Scientist: The target is a bacterial RimI-like enzyme, annotated as a ribosomal protein S18 acetylase: MTVIRRATVDDVEVLAPLFDSYRQFYGQEPDLPRARAFLADRFTHSESIIFIASNGGGEYVGFVQLYPSFSSVRAARTFILNDLFVCPSGRRAGVAGELLLEAARFAHAVGAIRLTLSTAHTNEPAQKLYESLGWKLDQDFRSYVLTI

The starting design is a 67-residue minibinder: SEEEEKEAEKMFATAERFNDRLVDAETEEEQDEVIKEMAKEYKKFKSPNVKEMFLSIAEMLLQFKDQ

Predicted starting complex, target first:
């Protein structure tokens, strides 16, 4: 049985290894002190919301992290959901979806109008969904990055 | 509004069932059937806010279905 709860700053020590594993999954070198400091800073400045998943044995097996954002045109709150990770030992079908649904329920409860995902990966199943609804890929905009 | 909140609760329950169905989908054909049903359910929602939240959830369920 999966249990999902909102994390607090008291959870940084249990979250840090999961977040470090998440960073390694995306090609970063192991760096637990960096992971710990990043999470602590987000809690200190109230810059993210984190939900943590545990299994029936009390082992923490995954997390989801939301970053607050906004749509100025809609004058509305949004959340960026970039960080979702389930460790291999906790990978049973549905844990990631349960984390996502809990995050989405929270976002709705605080008045957010959507969740957004910033990723470079192609989501072909989602493309099938959008195309079945008559949506078209918009390729008219560009993003530029200035490295500071 | 009370009507929008009631529709939102229906939407979350629907999304939860789609998560369960994605977990049970063993083939691409079964996954494609779930996607087709997601589109049908999307069209039934009336509130623009509920429709937008449902699409966000559906996209992310499809992104993370293998975790």
């Amino acid at each position: 049985m999966t249990v999902i709860r909102r994390a607090t700053v008291d959870d940084v020590e249990v979250l840090a290894p999961l977040f470090d594993s998440y960073r390694q999954f995306y090609g970063q070198e192991p760096d637990l002190p960096r992971a710990r400091a990043f999470l602590a800073d987000r809690f200190t400045h109230s810059e993210s919301i984190i939900f943590i998943a545990s299994n029936g044995g009390g082992e923490y097996v995954g997390f989801v992290q939301l970053y607050p954002s906004f749509s100025s045109v809609r004058a509305a709150r949004t959340f960026i959901l970039n960080d979702l990770f389930v460790c291999p030992s906790g990978r049973r079908a549905g844990v990631a979806g349960e984390l996502l649904l809990e995050a989405a329920r929270f976002a709705h409860a605080v008045g957010a109008i959507r969740l957004t995902l910033s990723t470079a990966h192609t989501n072909e199943p989602a493309q099938k969904l959008y195309e079945s609804l008559g949506w078209k890929l918009d390729q008219d905009f560009r993003s530029y990055v200035l490295t500071i | 509004s009370e009507e929008e909140e009631k529709e939102a609760e229906k939407m979350f329950a629907t999304a939860e069932r789609f998560n369960d169905r994605l977990v049970d989908a063993e083939t691409e054909e079964e996954q494609d059937e779930v996607i087709k049903e997601m589109a049908k359910e999307y069209k039934k929602f009336k509130s623009p806010n509920v429709k937008e939240m449902f699409l966000s959830i559906a996209e992310m369920l499809l992104q993370f279905k293998d975790q």

How does it sit?

Colleague: Every structure and outcome here is a computed prediction, with no laboratory measurement behind it. Binder helix 1 lies along the target's Gly97 to His108, helix 2 meets Pro125 to Leu133, and helix 3 sits between them, reaching Leu100, Leu115 and Leu117. Residues numbered above 67 are always the target's.

Scientist: What happens with Phe12Thr? The binder's phenylalanine rests against Ala104, Arg105 and His108.

Colleague: Computed binding goes down. Threonine reaches only Arg105, and the binder's Glu9 loses its salt bridge there. A small polar side chain probably cannot cover what the ring does.

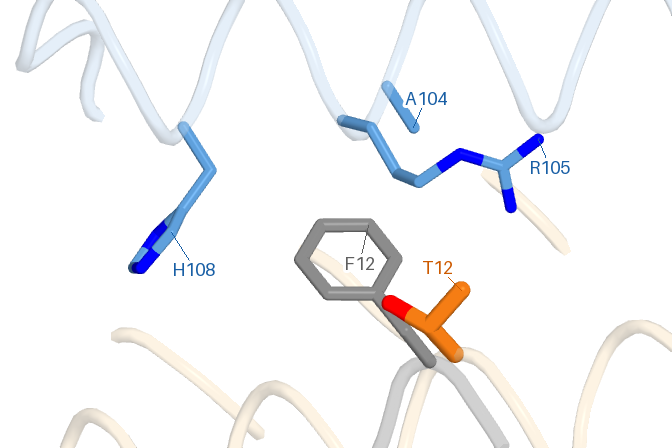
Phe12Thr beside Ala104, Arg105 and His108, with the old side chain gray, the new one orange and target residues blue. The close-ups each come from a single predicted structure, whose polar contacts are dashed; the text goes by what most predictions agree on, which may be fewer bonds.

Scientist: And Ala15Ile, where alanine only grazes Leu101?

Colleague: Computed binding holds steady. Isoleucine packs against Leu101, but that brings no clear benefit, so the parent sequence stays.

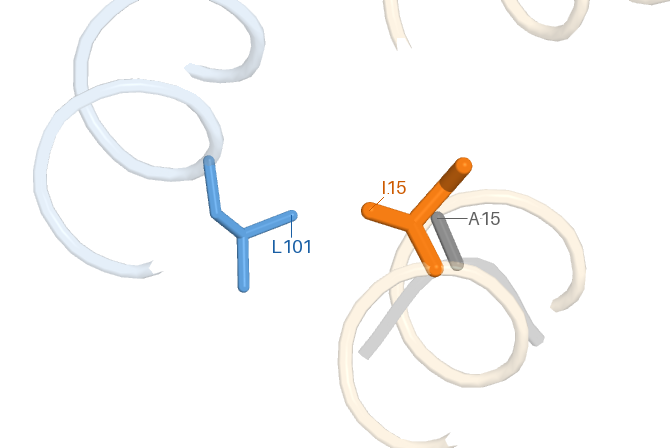
Ala15Ile next to the target's Leu101.

Scientist: Asn19 lies against Gly97. What about Asn19Tyr?

Colleague: That sends computed binding down, although tyrosine adds contact with Gly94 and a hydrogen bond to Gly97's backbone. The binder's Met60 loses Leu81, so the large ring may disturb the fit elsewhere.

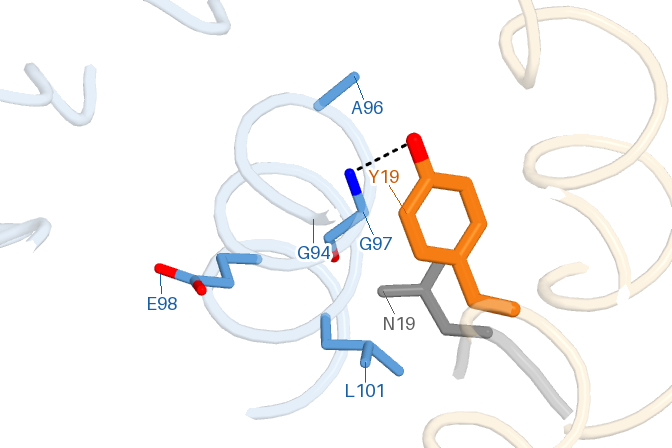
Asn19Tyr near the target's Gly94 and Gly97.

Scientist: Take Phe12Trp/Asn19Leu/Lys65Met. Phe12 covers Ala104, Arg105 and His108, Asn19 meets Gly97, and Lys65 has no lasting partner.

Colleague: Computed binding drops. Tryptophan keeps the same partners, leucine adds Glu98 and Leu101, and methionine finds Pro125. However, the binder's Glu5, Ala8 and Glu9 let go of His108 and Arg105, perhaps because the added bulk shifts helix 1.

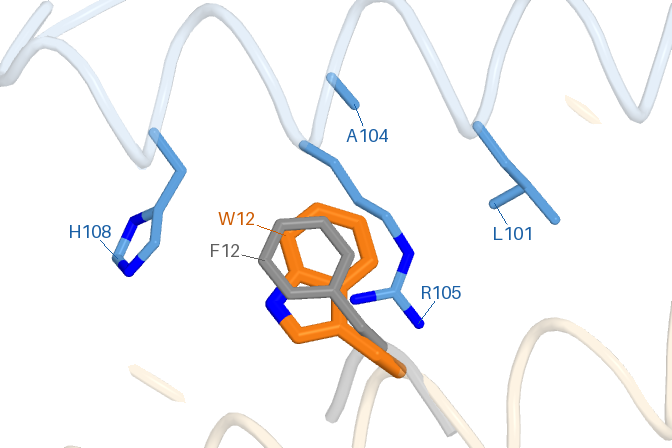
Phe12Trp with the target's Ala104, Arg105 and His108.

Scientist: In Val23Thr/Gln31Asn/Met38Ala, the original residues touch Ala93, Pro125 and, faintly, Leu129.

Colleague: Here computed binding goes down. Threonine keeps Ala93 and adds Gly94, alanine remains marginal, and the shorter asparagine loses Pro125. Reduced nonpolar packing may be responsible, though the changes cannot be separated.

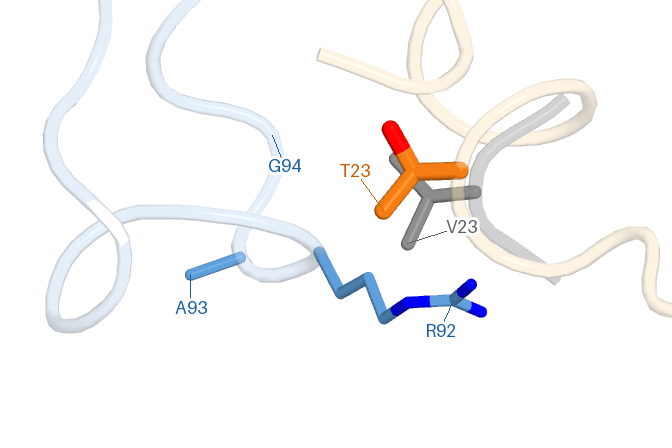
Val23Thr beside the target's Ala93 and Gly94.

Scientist: Glu16 leans on Leu101. How does Glu16Arg fare?

Colleague: Computed binding goes up, and this becomes the parent sequence. Arginine still leans on Leu101, but sits near the like-charged Arg105, while the binder's Asp20 comes close to Glu98. These contacts do not explain the gain.

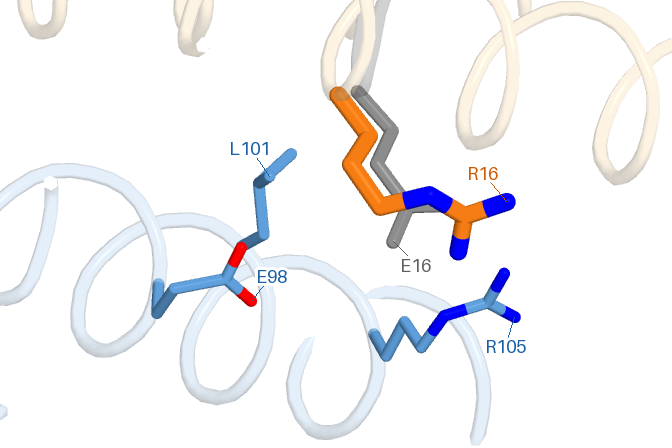
Glu16Arg among the target's Glu98, Leu101 and Arg105.

Scientist: Consider Ala8Gly/Leu62Glu/Phe64Ser. Ala8 touches His108, Leu62 meets Pro125 and Leu129, and Phe64 reaches Leu81, Leu84 and Leu117.

Colleague: Computed binding falls steeply. Glycine and serine make only glancing contacts, and glutamate touches Ala126 instead. Putting polar groups against this leucine-rich surface is a likely cost, and glycine may also loosen helix 1.

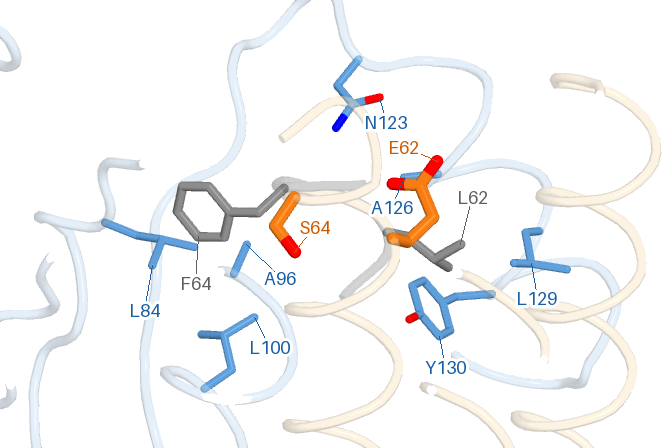
Leu62Glu and Phe64Ser near the target's Leu84, Leu100, Ala126 and Leu129.

Scientist: What of Ala58Arg/Glu59Leu/Phe64Ile? Ala58 brushes Leu129, and Phe64 sits on those same leucines. Glu59 contacts Ala126 and hydrogen-bonds to Asn123 and Tyr130.

Colleague: Computed binding goes far down, with no reliable placement of the binder, so new contacts cannot be read. Leucine cannot make glutamate's side-chain hydrogen bond, and arginine may suit Leu129 poorly, but both are conjectures.

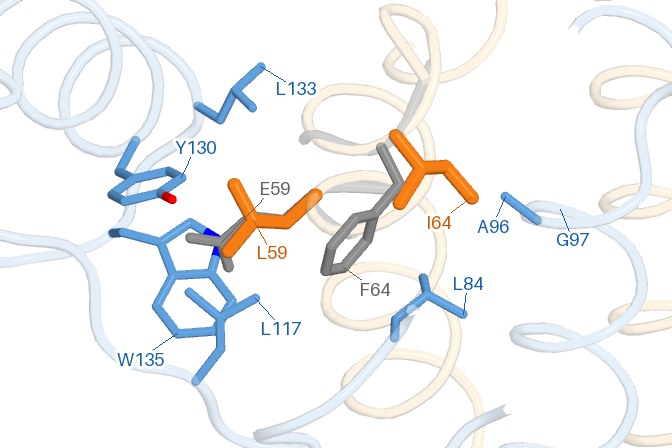
Phe64Ile and Glu59Leu with the target's Leu84, Leu117 and Tyr130.

Scientist: Next is Ile35Leu/Tyr42Leu/Leu55Gly. Ile35 spans Pro125, Lys128 and Leu129, Tyr42 meets Leu133, and Leu55 nestles against Leu129, Tyr130 and Trp135.

Colleague: There is a large fall in computed binding. Leu35 retains only Pro125, Leu42 keeps Leu133, and glycine scarcely reaches the target. Vacating the aromatic patch while weakening helix 3 plausibly contributes.

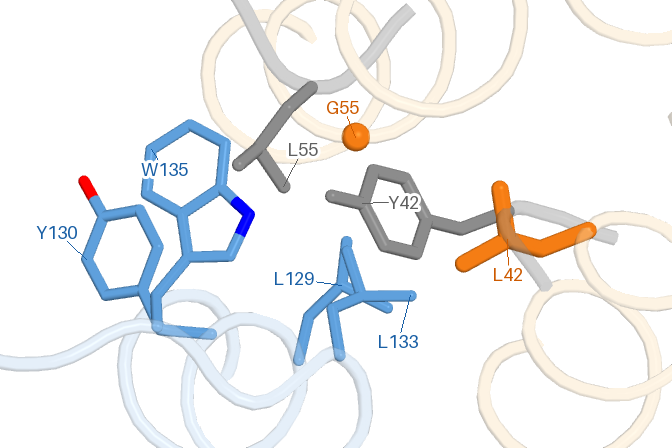
Leu55Gly and Tyr42Leu facing the target's Leu129, Tyr130, Leu133 and Trp135.

Scientist: And Ala8Tyr/Asn49Lys/Leu55Phe? Ala8 touches His108, Asn49 skims Arg74 and Ile113, and Leu55 occupies that patch.

Colleague: Computed binding is essentially unchanged, so the parent sequence stands. Tyrosine keeps His108, lysine finds no stable partner, and phenylalanine holds the patch while adding Leu133. Position 55 seems to accept either large hydrophobic residue.

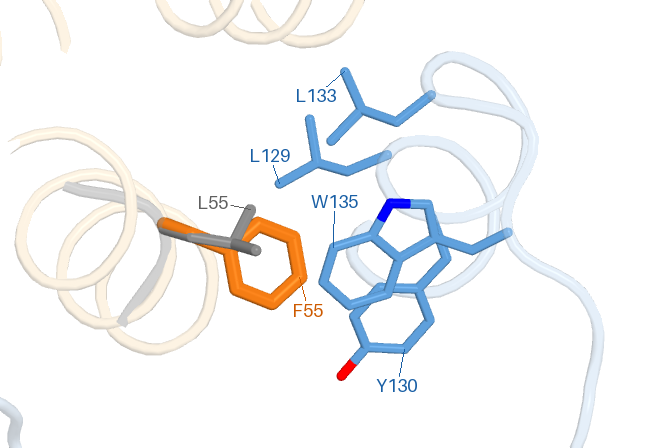
Leu55Phe against the target's Leu129, Tyr130, Leu133 and Trp135.

Scientist: Then Glu52Gln/Met53Thr/Met60Gln. Glu52 forms salt bridges with Arg74 and Arg114, Met53 touches Arg114, and Met60 lies among Leu81, Leu100, Leu115, Thr116 and Leu117.

Colleague: Down goes computed binding. Positions 52 and 53 disengage, and Gln60 keeps Leu100 and Leu117 while hydrogen-bonding to Thr119. That bond probably cannot repay the lost charge pairing and hydrophobic packing.

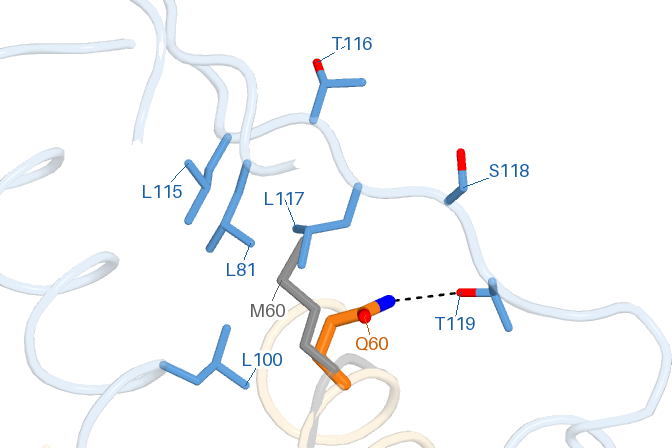
Met60Gln near the target's Leu100, Leu115, Leu117 and Thr119.

Scientist: With Ala15Thr/Ala39Gly/Tyr42Met, Ala15 starts out grazing Leu101, and the other two rest on Leu133.

Colleague: Computed binding declines. Threonine still only grazes Leu101 and methionine keeps Leu133, but glycine largely loses it. Threonine and glycine also favor helices less than alanine does, which may contribute.

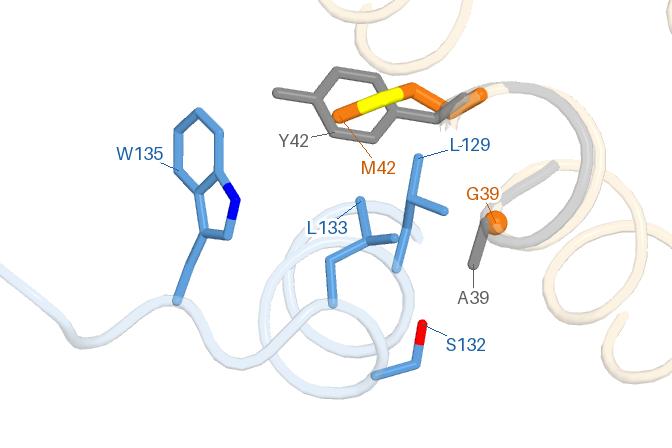
Ala39Gly and Tyr42Met around the target's Leu133.

Scientist: How about Ala8Lys/Ile35Val/Gln67Lys? Ala8 meets His108, Ile35 spans Pro125, Lys128 and Leu129, and Gln67 touches Val86 and hydrogen-bonds to its backbone.

Colleague: Computed binding goes down sharply. Lys8 keeps His108, valine loses Pro125, and Lys67 trades Val86 for a backbone bond with Arg92. The binder's Glu52 also loses its salt bridges, suggesting a broader shift that no single change clearly explains.

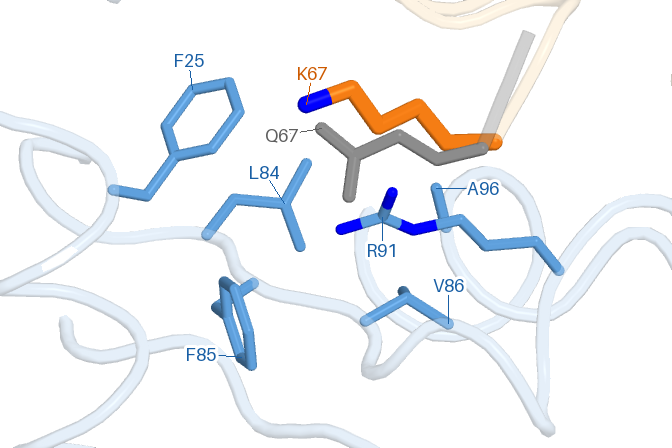
Gln67Lys near the target's Leu84, Val86 and Arg91.

Scientist: Now Glu5Thr/Asn19His/Asn49Asp. Glu5 hydrogen-bonds to His108, Asn19 touches Gly97 and bonds to Gly94's backbone, and Asn49 skims Arg74 and Ile113.

Colleague: Computed binding stays level, and the parent sequence is kept. Threonine loses His108, histidine adds Leu101 and a hydrogen bond to Glu98, and aspartate pairs with Arg74. The gains and losses may cancel.

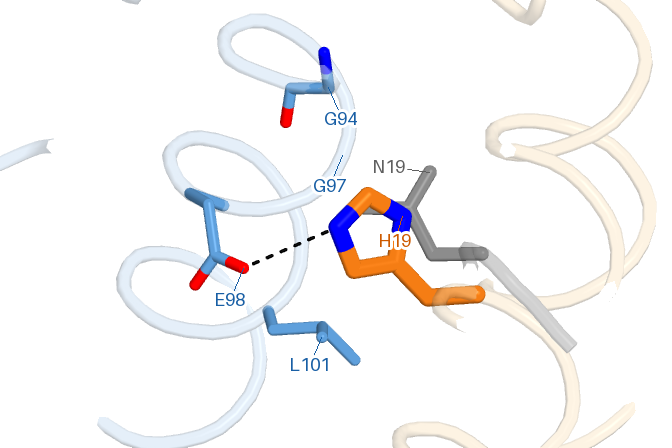
Asn19His beside the target's Gly94, Gly97, Glu98 and Leu101.

Scientist: What does Asn19Ser/Met53Phe/Met60Leu do? Asn19 again meets Gly94 and Gly97, Met53 touches Arg114, and Met60 fills the leucine cluster.

Colleague: Computed binding rises, and all three changes carry forward. Phenylalanine spreads across Ala104, Ala107, His108, Ile113 and Arg114, leucine preserves the cluster's packing, and serine makes little contact. The ring's wider coverage is a plausible reason, though it is not tested alone.

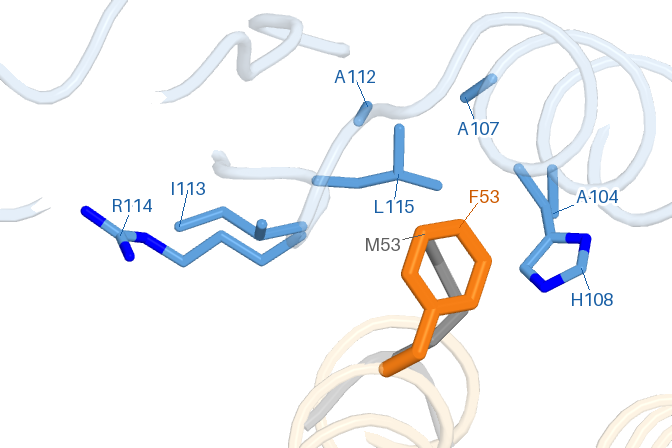
Met53Phe against the target's Ala104, Ala107, His108, Ile113 and Arg114.

Scientist: Take Ile35Val/Ser56Tyr/Gln67Asp. Ile35 has its usual partners, Ser56 hydrogen-bonds to Leu115's backbone, and Gln67 bonds to the backbones of Leu84, Val86 and Arg92.

Colleague: This brings computed binding down. Valine keeps Pro125, Lys128 and Leu129, and tyrosine packs along Arg114 to Thr116, but positions 56 and 67 lose their hydrogen bonds. Those bonds may be anchors, and tyrosine may crowd the binder's Glu52, which loses Arg114.

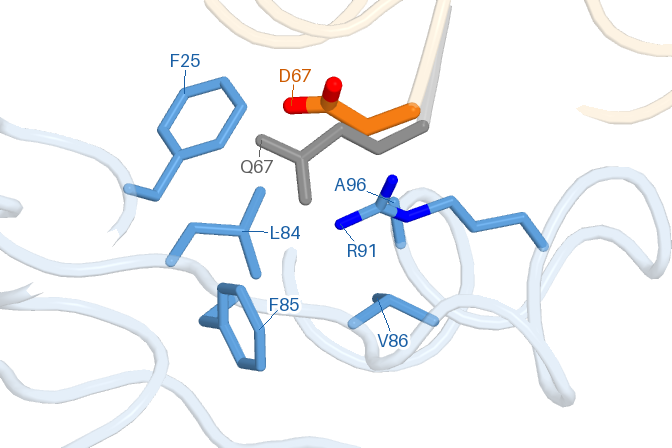
Gln67Asp near the target's Leu84, Val86, Arg91 and Ala96.

Scientist: And Gln31Leu/Ala58Leu/Gln63Tyr? Gln31 now has no lasting partner, Ala58 brushes Leu129, and Gln63 touches Leu117 and hydrogen-bonds to Asn123.

Colleague: Computed binding goes up, giving a new parent sequence. Leu31 packs on Pro125, Leu58 on Leu129, and tyrosine lies against Leu117, Thr119 and Asn123, hydrogen-bonding to Thr119. Together they probably fill space the smaller or more polar residues leave open.

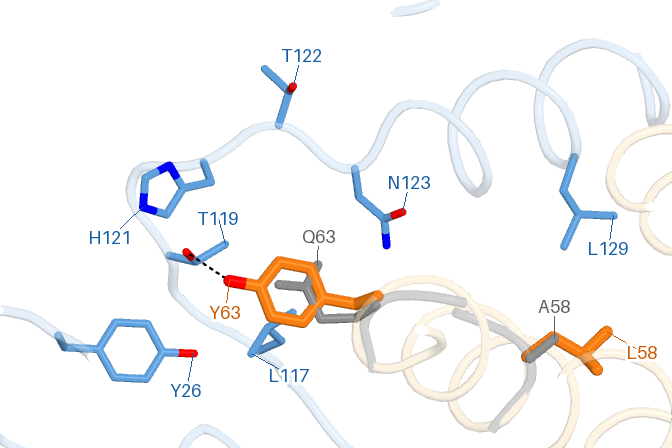
Gln63Tyr and Ala58Leu with the target's Leu117, Thr119, Asn123 and Leu129.

Scientist: Which candidate is best overall?

Colleague: That last one, carrying Glu16Arg/Asn19Ser/Gln31Leu/Met53Phe/Ala58Leu/Met60Leu/Gln63Tyr. Its computed binding is far above the starting design's, and its interface is confidently predicted. Its sequence is: SEEEEKEAEKMFATARRFSDRLVDAETEEELDEVIKEMAKEYKKFKSPNVKEFFLSILELLLYFKDQ

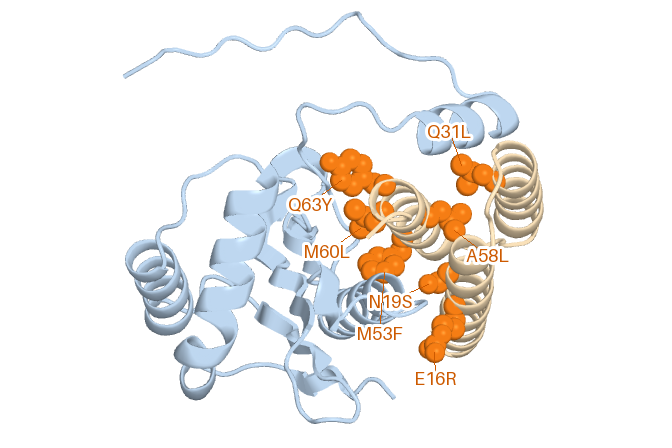
The final complex, with the target pale blue, the binder pale orange and side chains that differ from the start as orange spheres.

Scientist: So what does this target want from a binder?

Colleague: The predictions favor an interface carried by helix 3, with large hydrophobic residues at 53, 55, 58, 60, 62 and 64, and tyrosine at 63. Around these, they favor Glu52 pairing with arginines, and hydrogen bonds from Ser56, Glu59 and Gln67. The flanking helices contribute Phe12, Arg16, Leu31 and Ile35. Only positions 12 and 16 among these are tested singly, so the rest is less certain.

The predictions disfavor polar replacements facing the target's leucines, glycine in the contacting helices, a small polar residue at 12 and tyrosine at 19. Extra contacts alone do not ensure better computed binding, especially when existing ones are lost.